# Designing a minibinder against a DUF7508 domain

The target is a DUF7508 domain-containing protein from Nitrososphaerota.

Target sequence: MMADNITWSDWLDYSKEQISKTPQESGVYMMHAAMKILYIGNSDNLRQTILESLNDNCTKDARRFRYSAIINHEEIKTQLLKEYQEKHDGKLPKCMESA

Starting binder: DEEEGENYTPDELAEFGRWSISVFKNRVSESIAAYIKAGKSKKARKALIRKLRAARKEFLADLRELRKAIIKRLRSQ

Predicted structure:
Amino acid sequence: MMADNITWSDWLDYSKEQISKTPQESGVYMMHAAMKILYIGNSDNLRQTILESLNDNCTKDARRFRYSAIINHEEIKTQLLKEYQEKHDGKLPKCMESA
Amino acid sequence: DEEEGENYTPDELAEFGRWSISVFKNRVSESIAAYIKAGKSKKARKALIRKLRAARKEFLADLRELRKAIIKRLRSQ
């Protein structure tokens, strides 16, 4: 499935309460604070991975997140990141720059 | 001292607006659903009003951030 054809959840508050309602399915997710996407990722278990991100030194500063449960999450994540970089002069999201 | 914020493109500003609306709609929708699930009691109504006020407050904060970014873009043109 093409990245522009996936269905996103609403943007949700980045809180344990909201993250605990996220399905334990594979997919892609992203976080933002204010007007900046901080991270674009994929996972075999969205709920678990996003819960863990609450303890990451950079993604813990997120205010909102959203996700899409999909099987081809590795390909879709790569495409989402490419699209982000095309719009931002090749830059990565803030929390992905230190790798 | 300096405002280190980036200049945002019109597309980025519009995207943030859509993000803010999405969050607001979700907060309102979940608050109403919780109110109905709780049986529409007087206690549940007070909780609903509190949640709606919080949703409005967060949305207005998002709009203030958007306004600041628009002004910054216009001043840097």

Every structure here is computed, and every outcome comes from comparing predicted interfaces rather than from measurement.

## Around the target's Met35 and Trp11

With the starting binder as the reference, how do Leu66Met and Ala69Met affect the thermodynamic favourability of binding?

Prediction: It goes down. Both original residues sit on the binder's second helix and rest against the target's Met35. Two methionines may crowd that spot, but the mutant has no reliable modelled placement to confirm this. The reference changes only when a mutant outranks it, so both mutations are dropped.

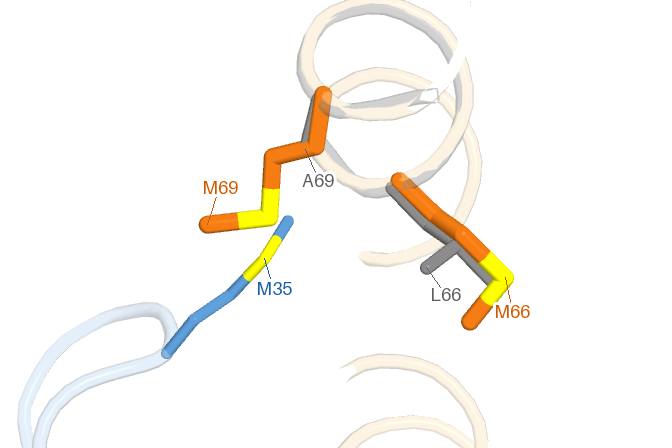
Leu66Met and Ala69Met overlaid on the reference pose near target Met35, with old side chains gray, new ones orange and target residues blue. Only one of the repeated predictions is pictured each time, with dashes for its possible hydrogen bonds; a bond that most other predictions lack is treated as absent in the text.

How does binding shift, if at all, with Trp19Ser and Glu58Thr?

Prediction: It shifts sharply upward, and this mutant becomes the reference. On the binder's first helix, Trp19 lies against the target's Trp11, His32, Met35 and Ile37. Serine keeps the Trp11 and His32 contacts and adds a hydrogen bond to His32. Nearby, binder Glu15 gains a hydrogen bond to target Trp11, and binder Phe16 reaches His32, although some packing elsewhere is lost. Binder position 58 only grazes target Arg64 either way. A smaller residue at 19 plausibly lets the helix settle better, but neither mutation is tested alone.

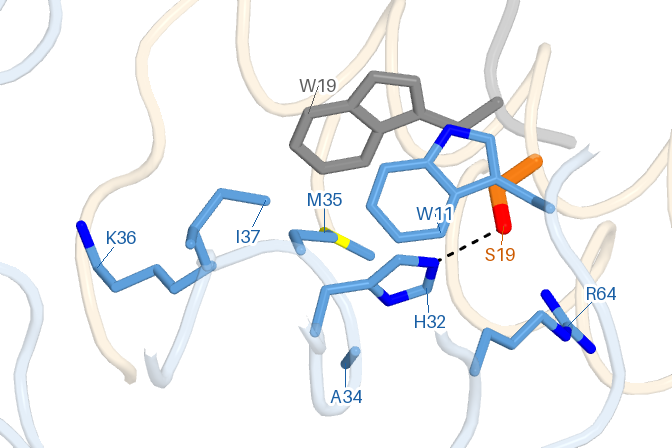
Trp19Ser among target residues including Trp11, His32, Met35 and Ile37.

Does Tyr8Gly improve binding to the target?

Prediction: No, it is roughly neutral, and Tyr8 stays. Removing this ring from the binder's loop nearly erases its contact with target Met35. Binder Leu66 meets Met35 again, which may compensate.

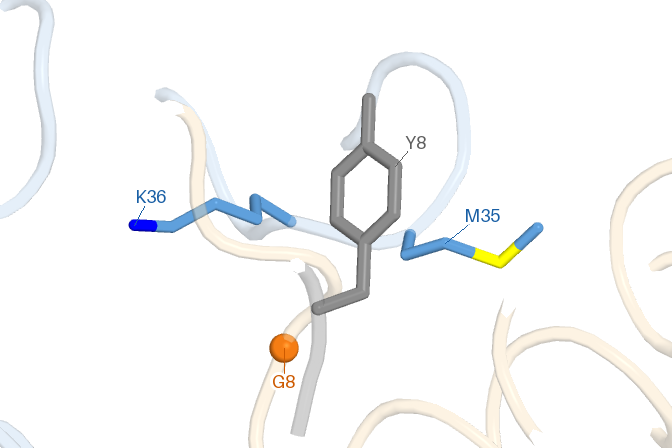
Tyr8Gly beside target Met35 and Lys36.

How does the mutant with Ser19Gln and Thr58Glu fare against the reference?

Prediction: It fares far worse. No dependable pose emerges. Glutamine can form hydrogen bonds, but may be too long for serine's place against target Trp11 and His32. The glutamate restored at binder position 58 could also contribute.

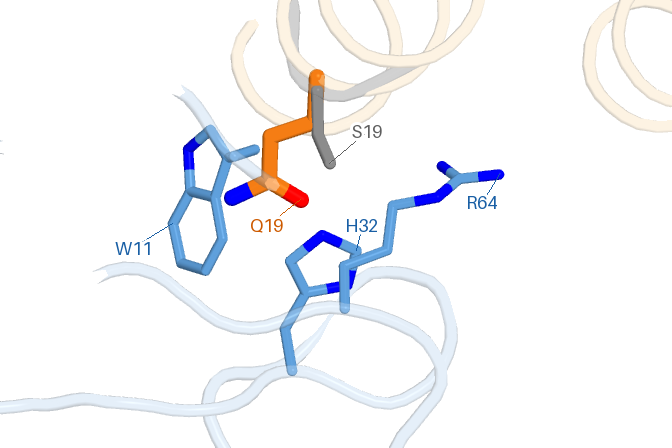
Ser19Gln overlaid on the reference pose, with target Trp11, His32 and Arg64.

Suppose you need a binder at least as good as the reference. Does the mutant with Asn7Asp and Leu66Tyr clear that bar?

Prediction: No, it falls far short. In the reference, loop residue Asn7 has no lasting target contact, and Leu66 just brushes target Met35. A bulky tyrosine might not fit there, though the mutant's placement is too uncertain to show the cause.

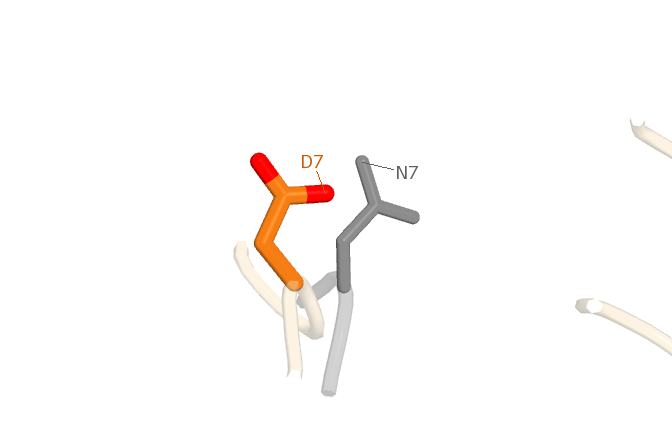
Asn7Asp overlaid on the reference pose, with no target residue close enough to draw.

What do Ser19Gln and Ser22Arg do to the favourability of binding?

Prediction: It drops steeply. The binder's Ser19 hydrogen-bonds to target His32, and its Ser22 to the backbone of target Trp11. With both lengthened, the binder cannot be placed reliably. Both mutants containing Gln19 do badly, which suggests limited room, although each carries a second mutation.

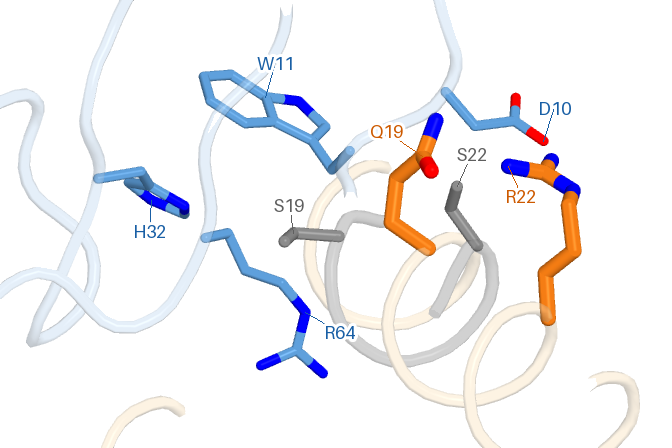
Ser19Gln and Ser22Arg with target Asp10, Trp11, His32 and Arg64.

## The patch at the target's Ala34, Met35 and Arg63

Which way, if any, does binding shift with Leu13Gln?

Prediction: It shifts upward, and Gln13 joins the reference. This first-helix position only skims target Met35, whether it holds hydrophobic leucine or polar glutamine, so the contacts do not explain the gain.

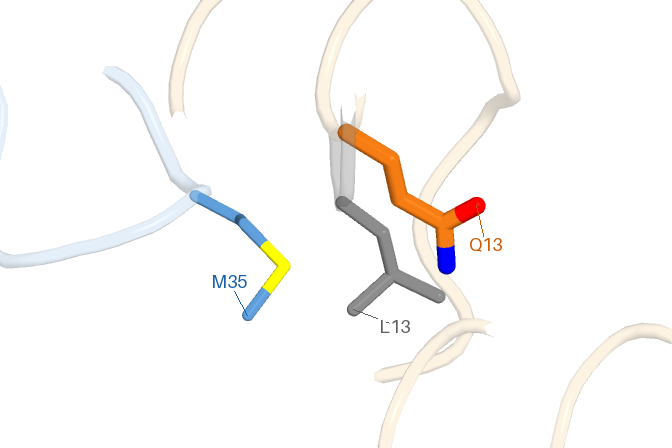
Leu13Gln near target Met35.

Does Ala69Trp improve binding?

Prediction: No, it makes binding much worse. Tryptophan touches target Met35 as alanine does, but its binder neighbours rearrange: Glu65 loses contact with Met35 while Leu66 gains it. The large ring probably disturbs how the second helix sits over the methionine.

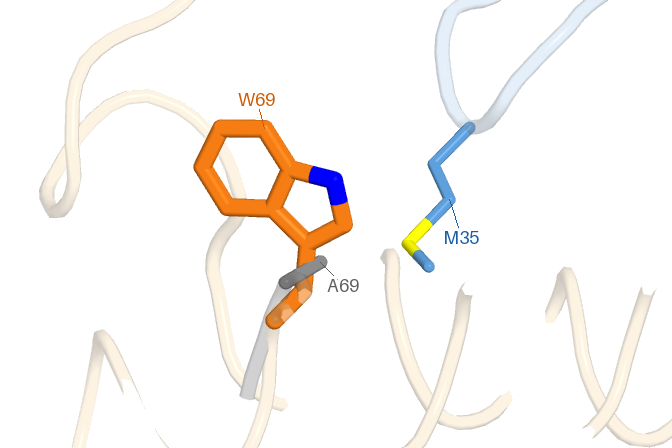
Ala69Trp beside target Met35.

How does the mutant with Phe16Tyr and Glu65Lys fare?

Prediction: It fares about equally, so the reference stands. Tyrosine keeps the ring's contacts with target Ala34 and Met35 but loses His32. Lysine still lies against Met35 but gives up the salt bridge to target Arg63. New contacts may offset these losses, including a salt bridge from binder Glu12 to target Lys36 and a hydrogen bond from binder Asn26 to target Gln18.

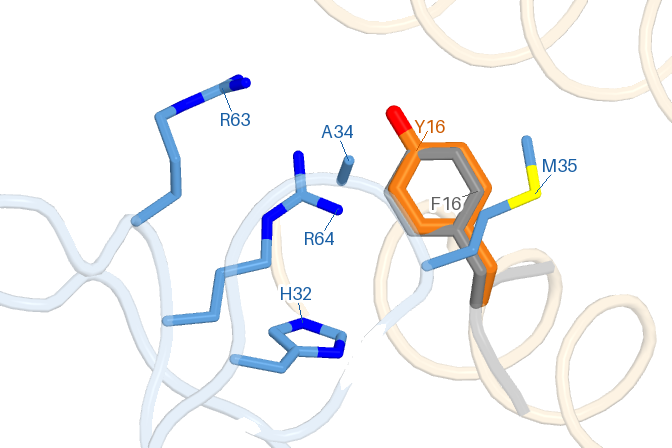
Phe16Tyr with target His32, Ala34, Met35, Arg63 and Arg64.

Is the mutant with Glu4Thr and Glu65Lys at least as good as the reference?

Prediction: Yes, it surpasses the reference, and both mutations carry forward. Binder loop position 4 makes no consistent contact before or after. Lys65 stays against target Met35 but replaces the salt bridge to target Arg63 with a close pair of positive charges, normally a cost. The benefit may be indirect, since binder Ser22, Asn26 and Leu66 gain contacts with target Trp11, Gln18 and Met35, respectively. Glu65Lys brings no gain when paired with Phe16Tyr, so lysine alone cannot be credited.

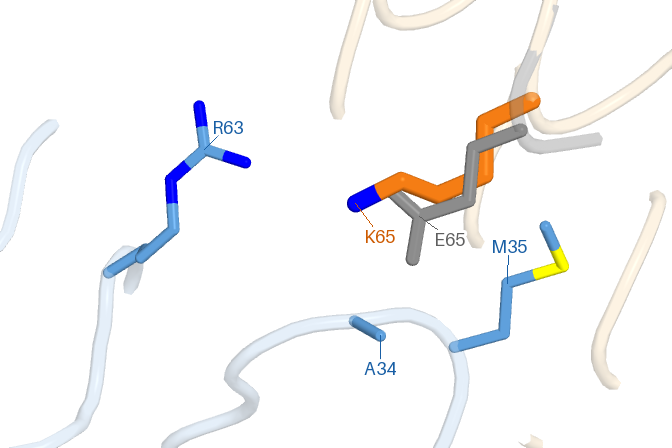
Glu65Lys with target Ala34, Met35 and Arg63.

## Along the target's loop from Asp10 to Asp13

How do Gln13Leu and Val23Phe in the binder affect the favourability of binding?

Prediction: It goes down a long way. Binder Val23 nestles against target Leu12 and Arg64, where phenylalanine may be too large, though no trustworthy pose is available to check. The mutant also undoes the helpful Leu13Gln, so both mutations may share the blame.

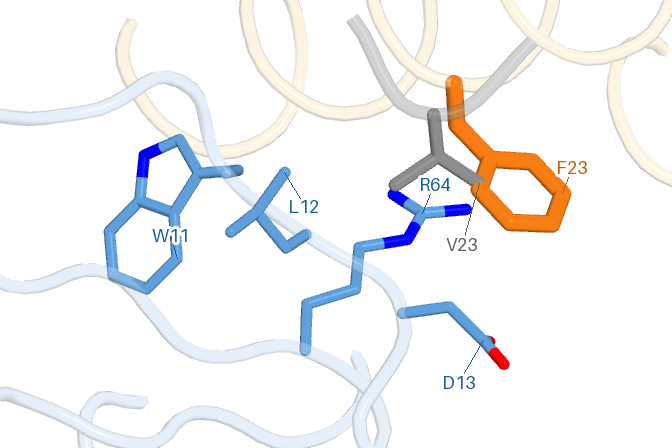
Val23Phe with target Trp11, Leu12, Asp13 and Arg64.

How does binding shift, if at all, with Arg27Met?

Prediction: It shifts far downward. Arg27, on the binder's first helix, forms a salt bridge with target Asp13, whereas uncharged methionine finds no steady partner. Binder Ser19 and Ser22 also lose packing, and binder Asp62 loses its bridge to target Arg63. The charge pair appears to help hold the wider interface in place.

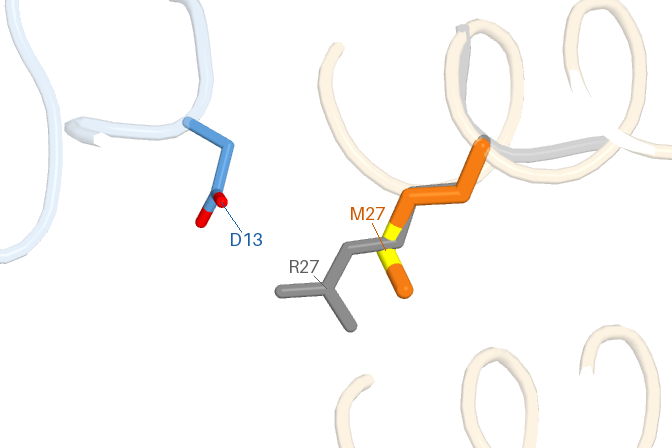
Arg27Met beside target Asp13.

Do Ser22Val and Lys65Leu improve binding?

Prediction: No, they make it much worse. Valine lacks the hydroxyl that bonds to the backbone of target Trp11, and it leans on target Asp10 instead. Leucine only grazes target Ala34 and Met35, losing lysine's packing on the latter. Binder Phe16 and Ser19 also stop packing against target His32. The missing hydrogen bond is a plausible cause, but either mutation could contribute.

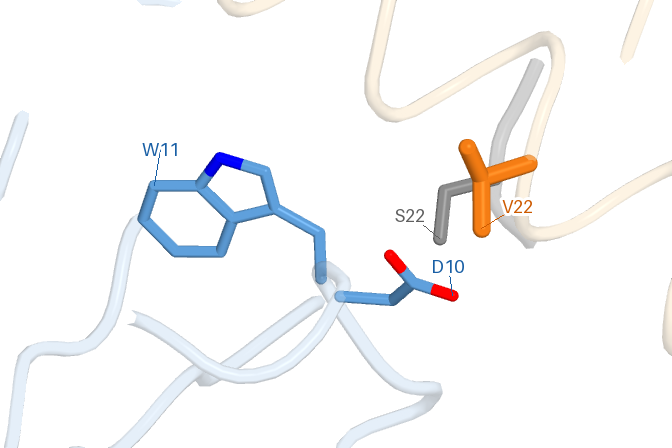
Ser22Val with target Asp10 and Trp11.

How does Val23Asn fare compared with the reference?

Prediction: It fares far worse. Asparagine keeps valine's contact with target Arg64, but exchanges packing against target Leu12 for a hydrogen bond to target Asp13. Meanwhile, binder Arg27 loses its salt bridge to that same aspartate. The new hydrogen bond may therefore displace a more valuable interaction.

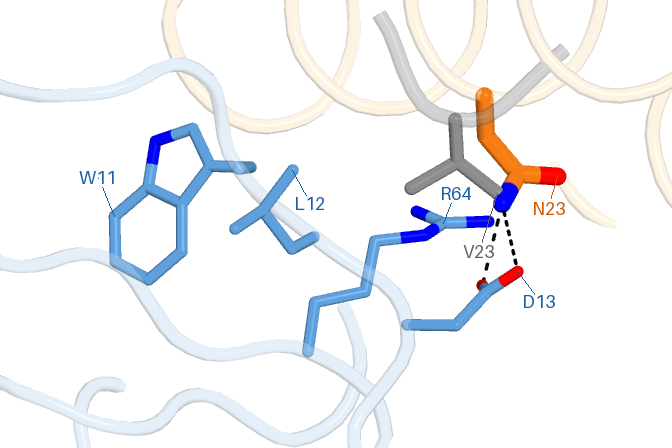
Val23Asn with target Trp11, Leu12, Asp13 and Arg64.

## The binder's acidic residues and their neighbours

Does the mutant with Glu12Asp and Glu30Asp meet the standard set by the reference?

Prediction: Yes, it roughly matches it, and the reference is unchanged. Binder position 12 keeps its hydrogen bond to target His88 but loses its salt bridge to target Lys36. Position 30 retains its bonds to target Gln18 and Lys21 and no longer sits close to the target's negative Glu17. The shorter acids seem to preserve most of the useful chemistry.

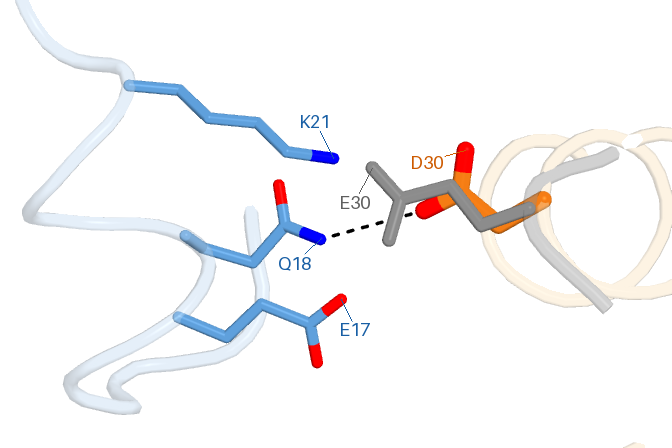
Glu30Asp with target Glu17, Gln18 and Lys21.

How is the favourability of binding affected by Asn26Asp and Asp62Tyr?

Prediction: It falls sharply. In the reference, Asn26 hydrogen-bonds to target Gln18, and Asp62 on the second helix pairs with target Arg63 and Arg64. Tyrosine cannot form those salt bridges, and aspartate at 26 replaces a neutral amide with a charge. Either could matter, and the mutant's pose is too uncertain to tell.

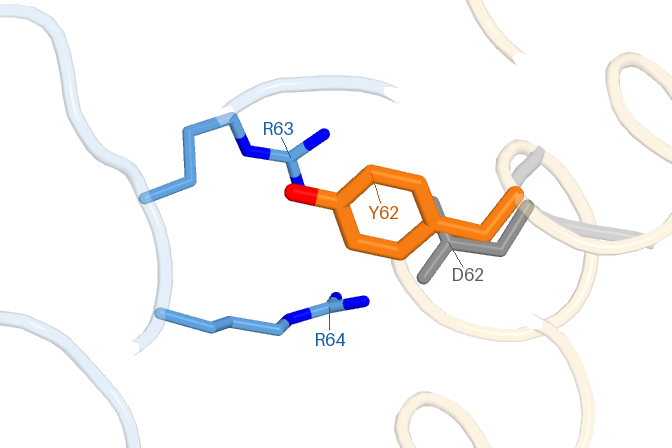
Asp62Tyr overlaid on the reference pose, with target Arg63 and Arg64.

Does binding shift with Glu15Phe and Phe16Val?

Prediction: It shifts strongly downward. Binder Glu15 both rests against and hydrogen-bonds to target Trp11, and forms a salt bridge with target Arg66. Binder Phe16 covers target His32, Ala34 and Met35. Losing the acid and shrinking its hydrophobic neighbour probably weakens both patches, though the mutant yields no reliable pose.

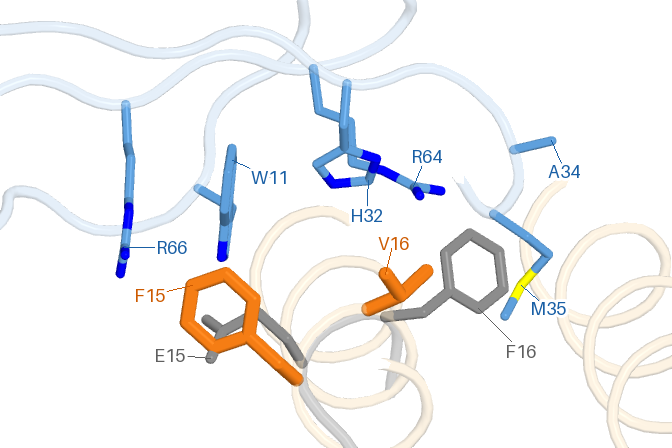
Glu15Phe and Phe16Val with target residues including Trp11, His32, Met35 and Arg66.

## The interface as a whole

The best design in the series carries Glu4Thr, Leu13Gln, Trp19Ser, Glu58Thr and Glu65Lys, and is predicted to bind far better than the start.

Final binder: DEETGENYTPDEQAEFGRSSISVFKNRVSESIAAYIKAGKSKKARKALIRKLRAARKTFLADLRKLRKAIIKRLRSQ

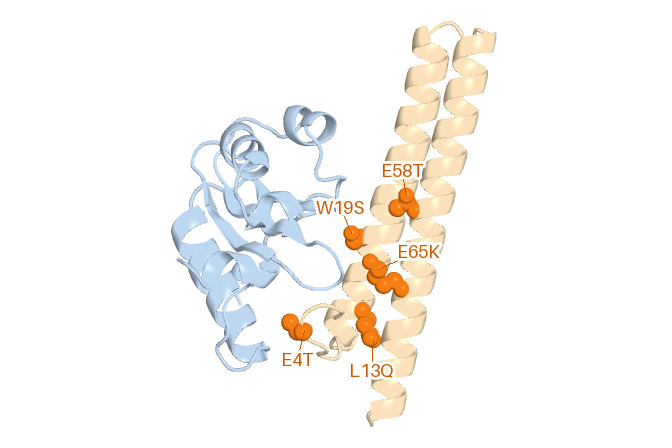
The final complex, with the target pale blue, the binder pale orange and side chains that differ from the start as orange spheres.

The predictions favor a binder whose first helix carries most of the interface. It presents small hydroxyl side chains at 19 and 22 to target His32 and Trp11, an aromatic ring at 16 to target Ala34 and Met35, and a compact hydrophobic residue at 23 to target Leu12. Arginine at 27 pairs with target Asp13. Single mutations support Val23, Arg27 and, for unclear reasons, Gln13, while the other preferences rest on paired mutations.

The favored designs also keep acids at binder positions 15 and 62, facing target Arg66 and the Arg63 and Arg64 pair, respectively, and a small residue at 69 against target Met35. Binder position 8 tolerates losing its ring, and 12 and 30 accept shorter acids. The predictions argue against bulk at 19, 22, 23, 66 or 69, against removing the charge at 27, and against a polar residue at 23 that could compete for the target's Asp13.